# An antibody Fv on the helix and strands of a clostridial DNA-binding protein

The surface covered by this antibody Fv belongs to a DNA-binding protein from Clostridia. It combines a helix rich in charged residues, several strands that expose tyrosines, and short connecting loops. All structures and outcomes here come from computation, and no affinity has been measured.

Target sequence: MNYMKTGNTYILRIDRGEDIVKAVNDFCRLENITLGSLSGLGAVDSAKLGLYSIEKQEYIVNEFEGEYEITSLIGNITTKDSIPYIHMHMTISDITGAVMGGHLSEARVAVTCEIVIRTAEGTIEREPDPVIGINMMVFPESSL

Starting Fv: VH: EVQLQQSGTVLARPGTSVKMSCKASGYLSPDDVIHWVKQRPGQGLEWIGSIRPGYRETNYKQKFKGKAKLTAVTSASTAYMEVNSLTNEDSAVYYCTRGGIYGPPEYWGQGTLVTVSA VL: DIQMTQTTSSLSASLGDRVTIGCRASQDIGNDLNWYQQKPDGAVRLLIYYANNLASGVPSRFSGSGSGTHFSLTISNLEQEDIGTYFCHQYYGSPRTFGSGTKLEIK

Modelled complex:
């Protein structure tokens, strides 16, 4: 992986054979990124994309092997227990142009993955929600 | 803030099994990873394995495959470890600890003492 | 398996001292290294993650440094509550592995 920083923006290139989720998590810890957004595109040869089931309190995961374009990669960066927490969704397309997507848990770069991270000052912590069962953003009390 | 409460001390006979529990005071989210760590008396820490309840995934150190079984009940915020075919070498304190998928094991339970004697 | 070596098994120091505990990995692990403190009663606490990030609620007299294969934990201005055993821990690869520990005692 290679990167540059300009202002509040990081430009990343994740290389063939690397995992996108691991690379972004490692990068946010390296640079101590605690609040921001990300977007990206590229190609993968392996992906695990999920749908969260509230009833089961688990992800129903679809596994993809083969050549796919990353047509969108979006996410945000917050904290959980004061450690960077990265939440990402991805869509991929196959050779026919059919599009699949979901919550990103794992993906291996096939060619390149190019990501822009935009940082902001401050922090937003996450806590597990007792009803839904996922880590939800918690906001300080604020005026409307 | 988050606490992990482990089940109590076990005195067991060789050849039997023990199942111990690790309950989070908050909720276990699908993104949580529960690790289990062994410490024999006067010795260091040894990683046994981990479970990702929200993805139904387990990982074990090779020497513990078939020896330890990790399970979880997400709705009860509880992880379990079963250790089978107990021998004296299984006498140890067993810790559970919680972290994120690529985060450090951050919160540790108090440990469960298992003593195996004839 | 990735071996984590802490050559100093025990260390004796005085209150107010600056102590440094070393850890070596058998291969390059980048920054995928944590430091844990185990108190005499058995309680375990995360001190440092990703080689040099201070965990929440940990006093700033603790610091971590290093990358690749050489890492250190430094305690400046040693206090009585710092008695315990210190473990490095790698999470670069499977299985996760700990160093053998360095026991810290107050003279």
């Amino acid at each position: 992986m290679n990167y540059m920083k300009t202002g509040n923006t990081y430009i990343l290139r994740i290389d063939r054979g690397e995992d996108i989720v691991k690379a972004v998590n490692d990068f946010c810890r390296l640079e101590n990124i605690t609040l921001g957004s990300l977007s990206g595109l590229g190609a993968v040869d392996s992906a695990k994309l999920g749908l969260y089931s509230i009833e089961k309190q688990e992800y129903i995961v679809n596994e993809f092997e083969g050549e796919y374009e990353i047509t969108s990669l979006i996410g945000n960066i917050t904290t959980k227990d004061s450690i960077p927490y990265i939440h990402m969704h991805m869509t991929i397309s196959d050779i026919t142009g059919a599009v699949m997507g979901g919550h990103l848990s794992e993906a291996r770069v096939a060619v390149t993955c190019e990501i822009v991270i935009r940082t902001a000052e401050g922090t937003i912590e996450r806590e597990p929600d007792p009803v839904i069962g996922i880590n939800m953003m918690v906001f300080p009390e604020s005026s409307l | 803030e988050v606490q992990l409460q482990q089940s109590g001390t076990v005195l067991a006979r060789p050849g039997t099994s023990v199942k111990m529990s690790c309950k989070a005071s908050g909720y276990l989210s699908p993104d949580d990873v529960i690790h289990w760590v062994k410490q024999r008396p006067g010795q260091g820490l040894e990683w046994i394995g981990s479970i990702r309840p929200g993805y139904r995934e387990t990982n074990y150190k090779q020497k513990f495959k078939g020896k330890a079984k990790l399970t979880a009940v997400t709705s009860a915020s509880t992880a379990y470890m079963e250790v089978n075919s107990l021998t004296n070498e299984d006498s140890a304190v067993y810790y559970c600890t919680r972290g994120g998928i690529y985060g450090p094991p951050e919160y540790w339970g108090q440990g469960t003492l298992v003593t195996v004697s004839a | 398996d990735i071996q984590m070596t802490q050559t100093t098994s025990s260390l004796s120091a005085s209150l107010g001292d600056r102590v440094t505990i070393g850890c070596r990995a058998s291969q390059d692990i980048g920054n995928d290294l944590n430091w844990y403190q185990q108190k005499p009663d058995g309680a375990v606490r995360l001190l440092i993650y990703y080689a040099n990030n201070l965990a929440s609620g940990v006093p700033s007299r603790f610091s971590g440094s290093g990358s690749g294969t050489h890492f250190s934990l430094t305690i400046s201005n040693l206090e009585q509550e710092d008695i315990g055993t210190y473990f490095c821990h790698q999470y670069y690869g499977s299985p996760r592995t700990f160093g053998s520990g360095t026991k810290l005692e107050i003279k």

Numbering runs sequentially along each chain, with no antibody scheme applied. Binder residues are marked VH or VL, and unmarked residues belong to the target. Each design is made from and compared with the parent, the best design up to that point.

## Tyrosines and charges across the antibody loops

The predicted effect of VH Y55Q+Y102H on binding is strongly detrimental. In the parent, VH Tyr55 lies against Tyr59, Val61 and Ser105, while VH Tyr102 covers Val21, Lys22 and Asn25 on the helix. The variant yields no reliable model of the complex. Lost aromatic surface is a plausible cause, but the two changes cannot be separated.

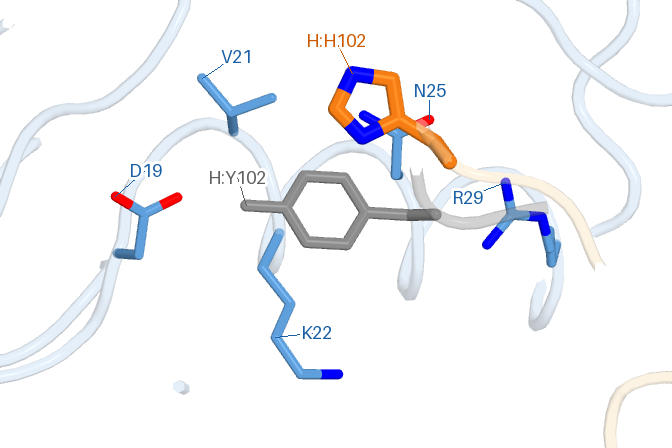
VH Y102H, overlaid on the parent's pose near Val21, Lys22, Asn25 and Arg29, with the old side chain gray, the new one orange and target residues blue. These views use one predicted model apiece and draw its polar contacts as dashes; the discussion ignores those that don't recur across predictions.

Relative to the parent, VH Y107I + VL Y91D is predicted to bind about the same. VH Tyr107 gives up its hydrogen bond and packing with Asp81, and VL position 91 loses a marginal touch on Arg29. New contacts elsewhere, from VH Ser29 to Lys80 and VH Arg56 to Glu58, may compensate. The parent is retained.

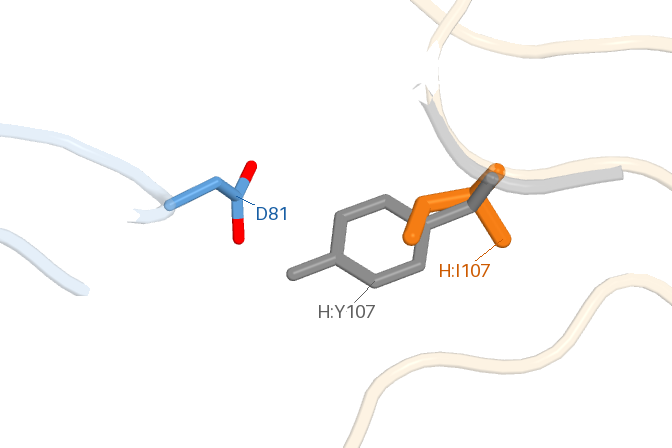
VH Y107I beside Asp81.

Swapping in VH E57H+R98G is expected to leave the Fv a much weaker binder. The parent has salt bridges from VH Glu57 to Lys48 and from VH Arg98 to Asp81, although that arginine also sits near the like charge of Lys80. With both residues replaced, no dependable pose emerges, and either change could be responsible.

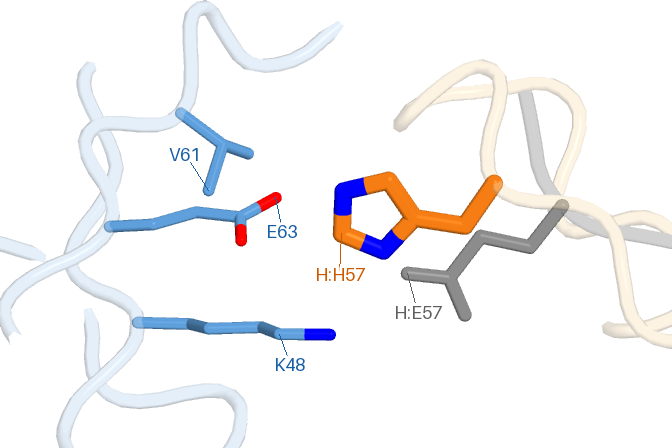
VH E57H with Lys48, Val61 and Glu63.

## CDR-H1, CDR-L1 and CDR-H3 along the strands and helix

The modelled outcome of VH P30A is a gain in binding. VH Pro30 rests on Tyr52, Tyr59 and Ile134. Alanine keeps the Tyr52 contact and forms a main-chain hydrogen bond with Gly133, plausibly because it has the amide hydrogen that proline lacks. Next door, VH Asp31 gains a hydrogen bond and packing with Tyr59. This design becomes the parent.

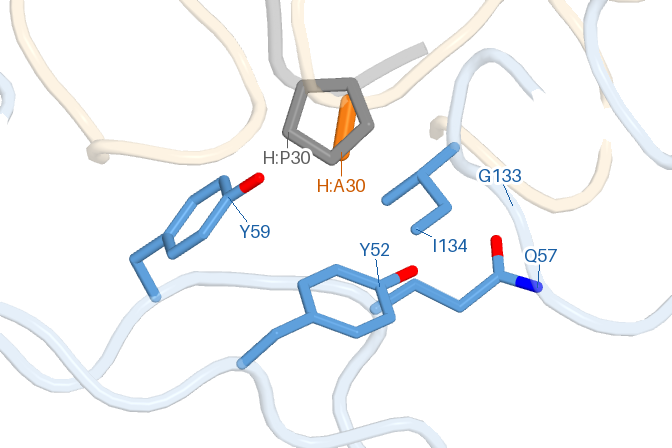
VH P30A among Tyr52, Gln57, Tyr59, Gly133 and Ile134.

Predicted binding after VL D32R deteriorates sharply. VL Asp32 pairs with Lys22 while sitting close to Asp26. Arginine might suit Asp26, but it replaces the salt bridge with a positive charge facing Lys22, which may explain why the complex can no longer be modelled with confidence.

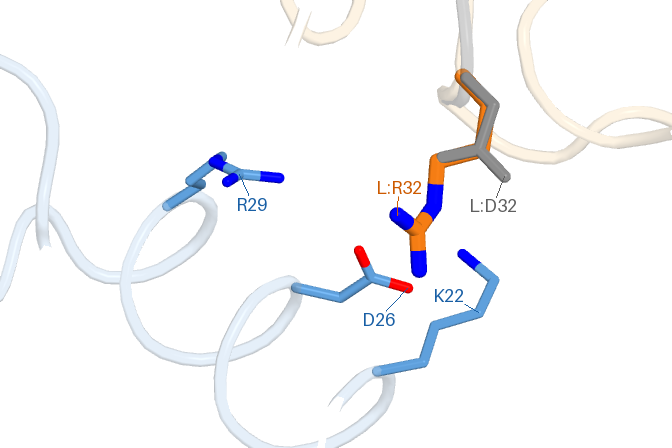
VL D32R, overlaid on the parent's pose near Lys22, Asp26 and Arg29.

The computed effect of VH G100Q is favorable. Glycine makes no lasting contact, whereas glutamine hydrogen-bonds to the main chain of Lys80 and Ile83 and lies against Tyr85. Its amide seems well suited to these exposed backbone groups, even though VH Tyr102 loses contact with Asp19 and Asn25. The change is carried forward.

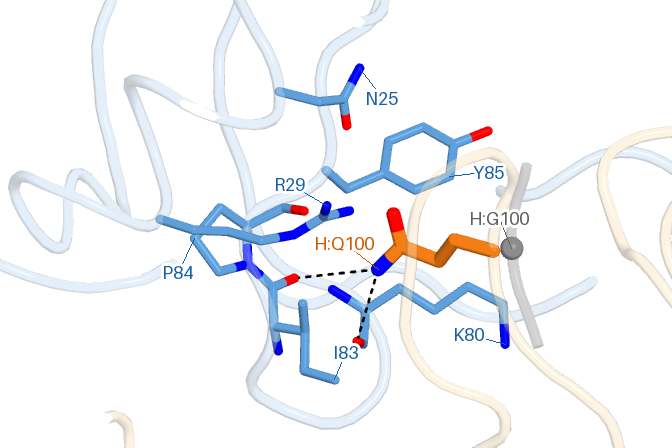
VH G100Q with Lys80, Ile83, Pro84, Tyr85 and, on the helix, Asn25 and Arg29.

Compared with the parent, VH A30Y is predicted to bind worse. Tyrosine reaches His103 and Ile134 and still meets Tyr59, but the Tyr52 contact and the Gly133 hydrogen bond disappear. VH Asp31 also leaves Tyr59. The large ring probably displaces the loop, so alanine stays.

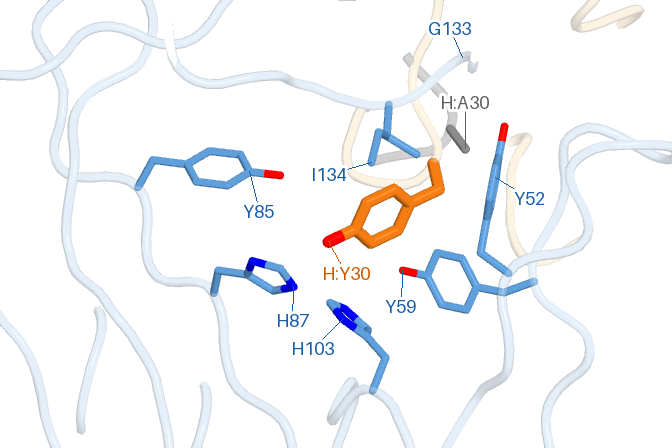
VH A30Y among Tyr52, Tyr59, Tyr85, His103, Gly133 and Ile134.

Introducing VH D31E is expected to leave the Fv about as good a binder. The longer acid keeps its contacts with Tyr59 and trades a hydrogen bond to Tyr85 for one to His103. The exchange appears even, and the parent stands.

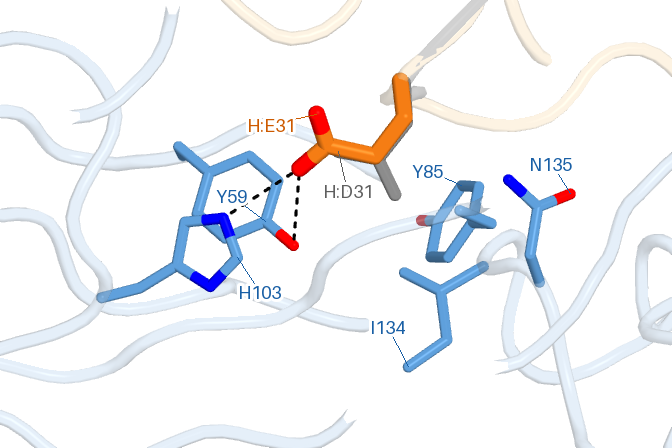
VH D31E near Tyr59, Tyr85 and His103.

The predicted outcome of VH D31E+I101R is a gain in binding. VH Glu31 behaves as before. VH Ile101 only grazes Asn25 and Arg29, whereas arginine reaches the backbone of Ser105 and forms a salt bridge with the target's Glu106. Since VH D31E alone is neutral, the arginine probably supplies the gain, alone or in cooperation with it.

Other contacts shift too: VH Gln100 moves a hydrogen bond from Lys80 to Pro84, and VH Glu57 loses its bridge to Lys48, which thus appears dispensable here. Both changes enter the parent.

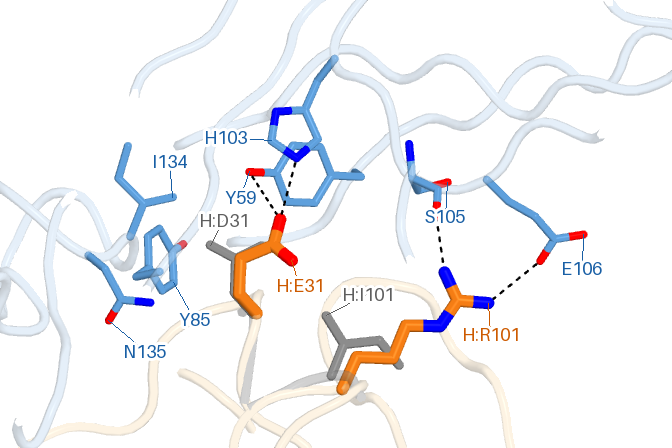
VH D31E+I101R with the target's Tyr59, Tyr85, His103, Ser105 and Glu106.

## The helix end and the surface under CDR-H1 and CDR-H2

Modelled binding after VL N53K remains comparable. Lysine preserves the asparagine's hydrogen bond to the backbone of Arg29 and adds one to Asn32. The extra bond brings no evident benefit, perhaps because it must restrain a flexible side chain, and the change is not kept.

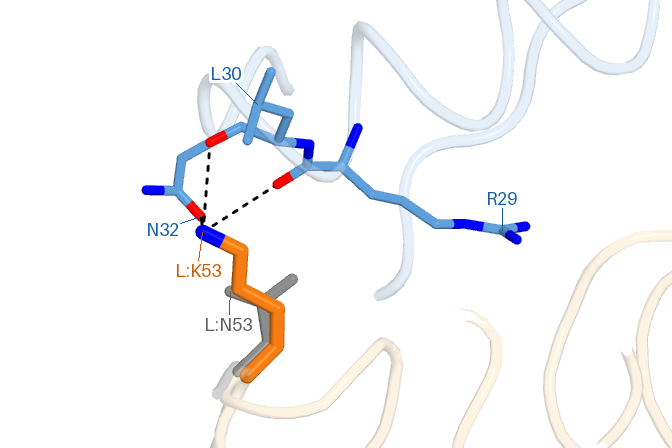
VL N53K beside Arg29, Leu30 and Asn32.

The effect of VH S29G on binding is predicted to be detrimental. Serine sits against Ile134 and hydrogen-bonds to Asn135, while glycine merely brushes Pro128, Gly133 and Asn135. Removing the side chain probably costs an anchor and may also loosen the loop.

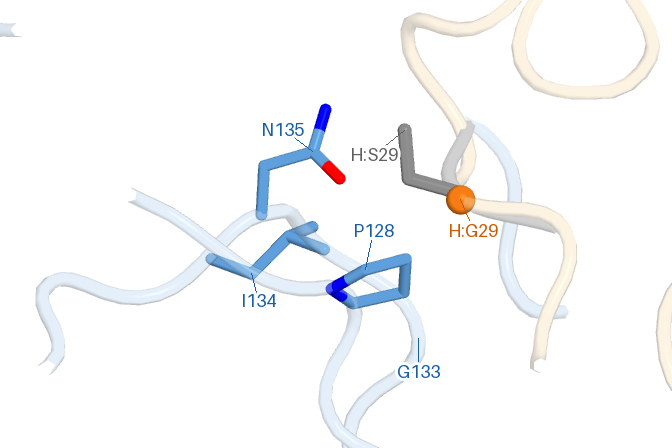
VH S29G with Pro128, Gly133, Ile134 and Asn135.

Relative to the parent, VH R56K is expected to bind much the same. Both side chains lie along Glu58 and form a salt bridge with it, suggesting that either long, basic residue serves. Arginine remains.

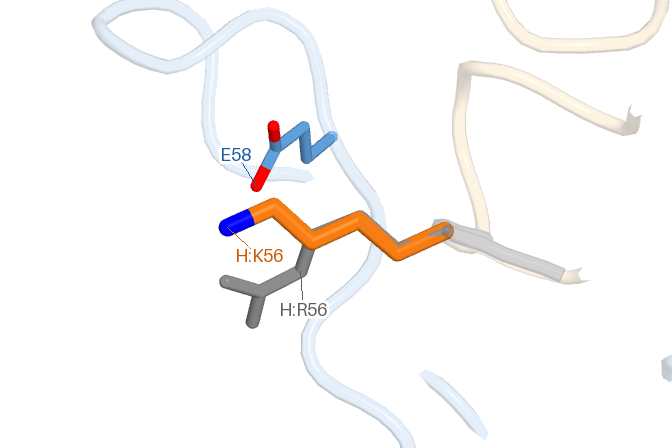
VH R56K beside Glu58.

Substituting VH Y27D+P53R is predicted to leave an equally good binder. Aspartate contacts Pro128 and Pro130 as tyrosine does, so the ring appears unnecessary. At VH position 53, proline's faint contact with Glu58 gives way to no steady contact. VH Arg52 and VL Tyr50 gain hydrogen bonds to Ser105 and the Asp26 backbone, respectively, but the pair is not adopted.

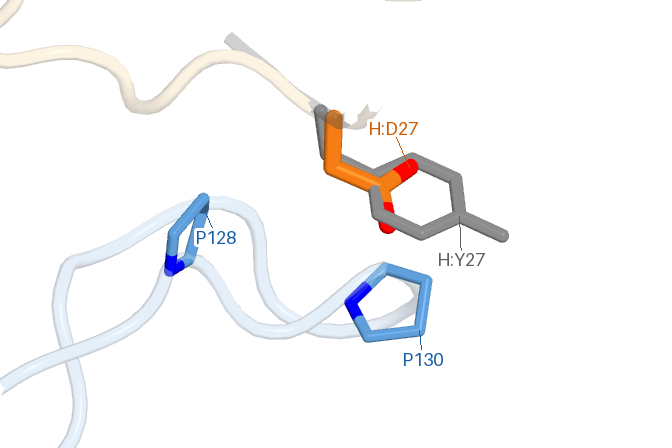
VH Y27D against Pro128 and Pro130.

The computed outcome of VH S29T+E57D is a loss of binding. Threonine keeps the Asn135 hydrogen bond and touches more of the surrounding surface, while VH position 57 loses only a marginal contact with Lys48. These local contacts do not explain the loss. Farther away, VH Gln100 releases Pro84 and VH Tyr102 leaves Asn25, but neither change can be singled out as the cause.

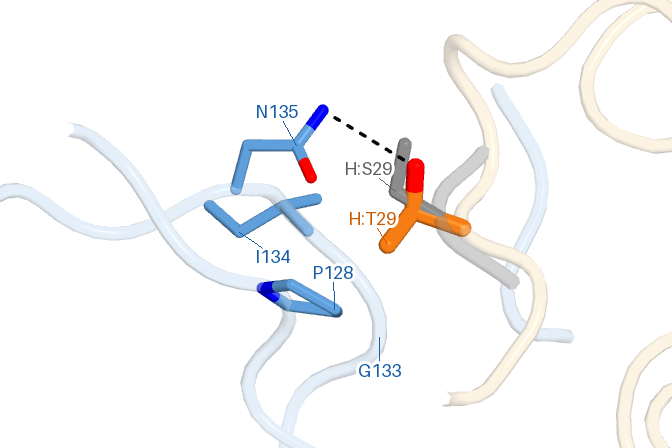
VH S29T with Pro128, Gly133, Ile134 and Asn135.

Binding after VH A30L is predicted to deteriorate. Leucine retains the Gly133 hydrogen bond and the Tyr52 contact, but meets Gln57 in place of Tyr59. Together with the proline and tyrosine results, this suggests that the site prefers a small side chain as well as a free backbone amide.

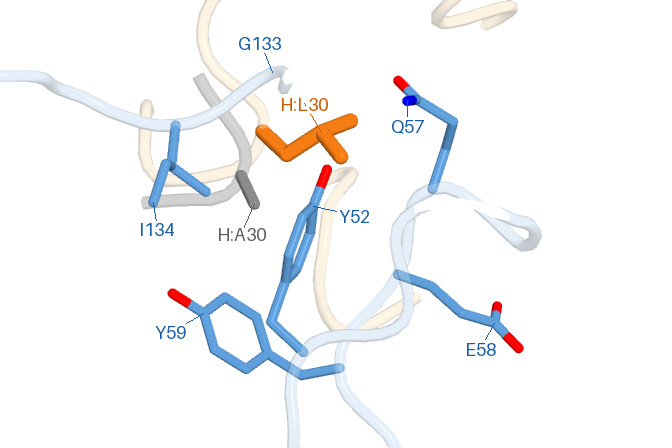
VH A30L among Tyr52, Gln57, Tyr59 and Gly133.

## CDR-H3 at the turn around Asp81

The modelled effect of VH E106Q is favorable. VH Glu106 lies against Asp81 and Ile83, bringing two negative charges together. Glutamine keeps the Ile83 contact and hydrogen-bonds to the backbone of Asp81, apparently replacing repulsion with attraction at almost the same size. This design becomes the parent.

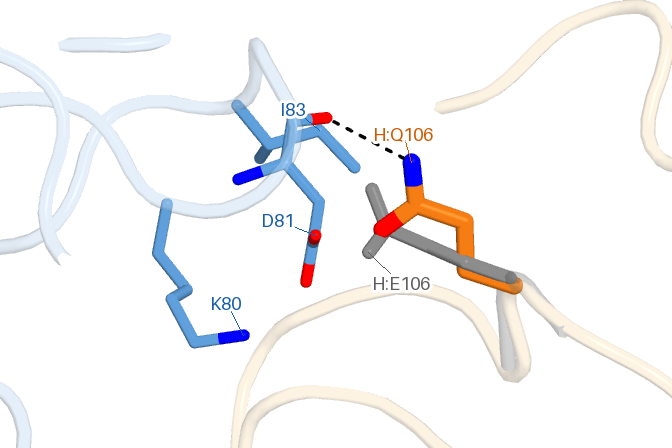
VH E106Q beside Lys80, Asp81 and Ile83.

Against this parent, VH Q100Y is expected to bind worse. Tyrosine hydrogen-bonds to Lys80 and Asp81, but forfeits the glutamine's bonds to the Ile83 and Pro84 backbone and its packing on Tyr85. VH Gln106 also loses Ile83. The rigid ring seems a poorer fit than the flexible amide, which is retained.

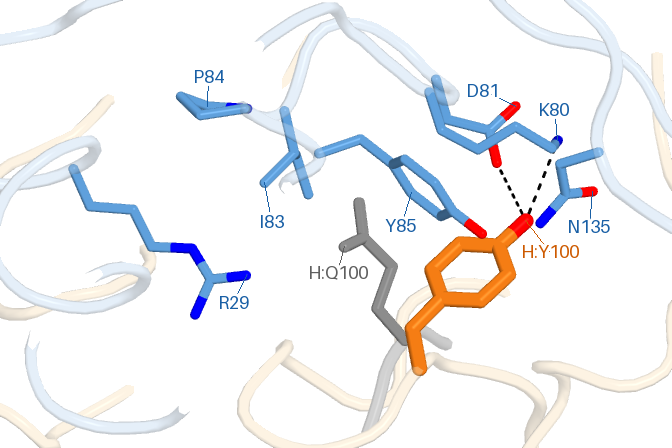
VH Q100Y with Lys80, Asp81, Ile83, Pro84 and Tyr85.

## The interface as a whole

The best design carries VH P30A+D31E+G100Q+I101R+E106Q with an unchanged VL. It has a confidently modelled interface and is predicted to bind far better than the starting Fv.

Final Fv: VH: EVQLQQSGTVLARPGTSVKMSCKASGYLSAEDVIHWVKQRPGQGLEWIGSIRPGYRETNYKQKFKGKAKLTAVTSASTAYMEVNSLTNEDSAVYYCTRGQRYGPPQYWGQGTLVTVSA VL: DIQMTQTTSSLSASLGDRVTIGCRASQDIGNDLNWYQQKPDGAVRLLIYYANNLASGVPSRFSGSGSGTHFSLTISNLEQEDIGTYFCHQYYGSPRTFGSGTKLEIK

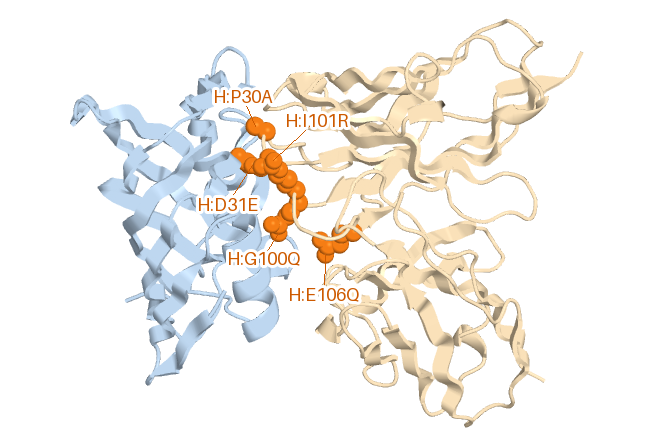
The whole final complex, with the target pale blue, the binder pale orange and side chains that differ from the start shown as orange spheres.

In CDR-H1, the predictions favor serine at VH 29 beside Asn135 and alanine at VH 30, where the main chain meets Gly133. Either acid serves at VH 31, and either arginine or lysine at VH 56 opposite Glu58. In CDR-H3, they favor glutamines at VH 100 and 106 to engage the backbone from Asp81 to Pro84, and arginine at VH 101 to reach the target's Glu106. On the helix, they favor keeping VL Asp32 opposite Lys22.

VH Tyr55 and Tyr102 provide broad aromatic contacts and, like VH Arg98, are prudent to keep, although each is tested only as part of a pair. The predictions argue against glycine at VH 29, proline or bulk at VH 30, tyrosine at VH 100, an acid at VH 106 beside Asp81, and arginine at VL 32 facing Lys22.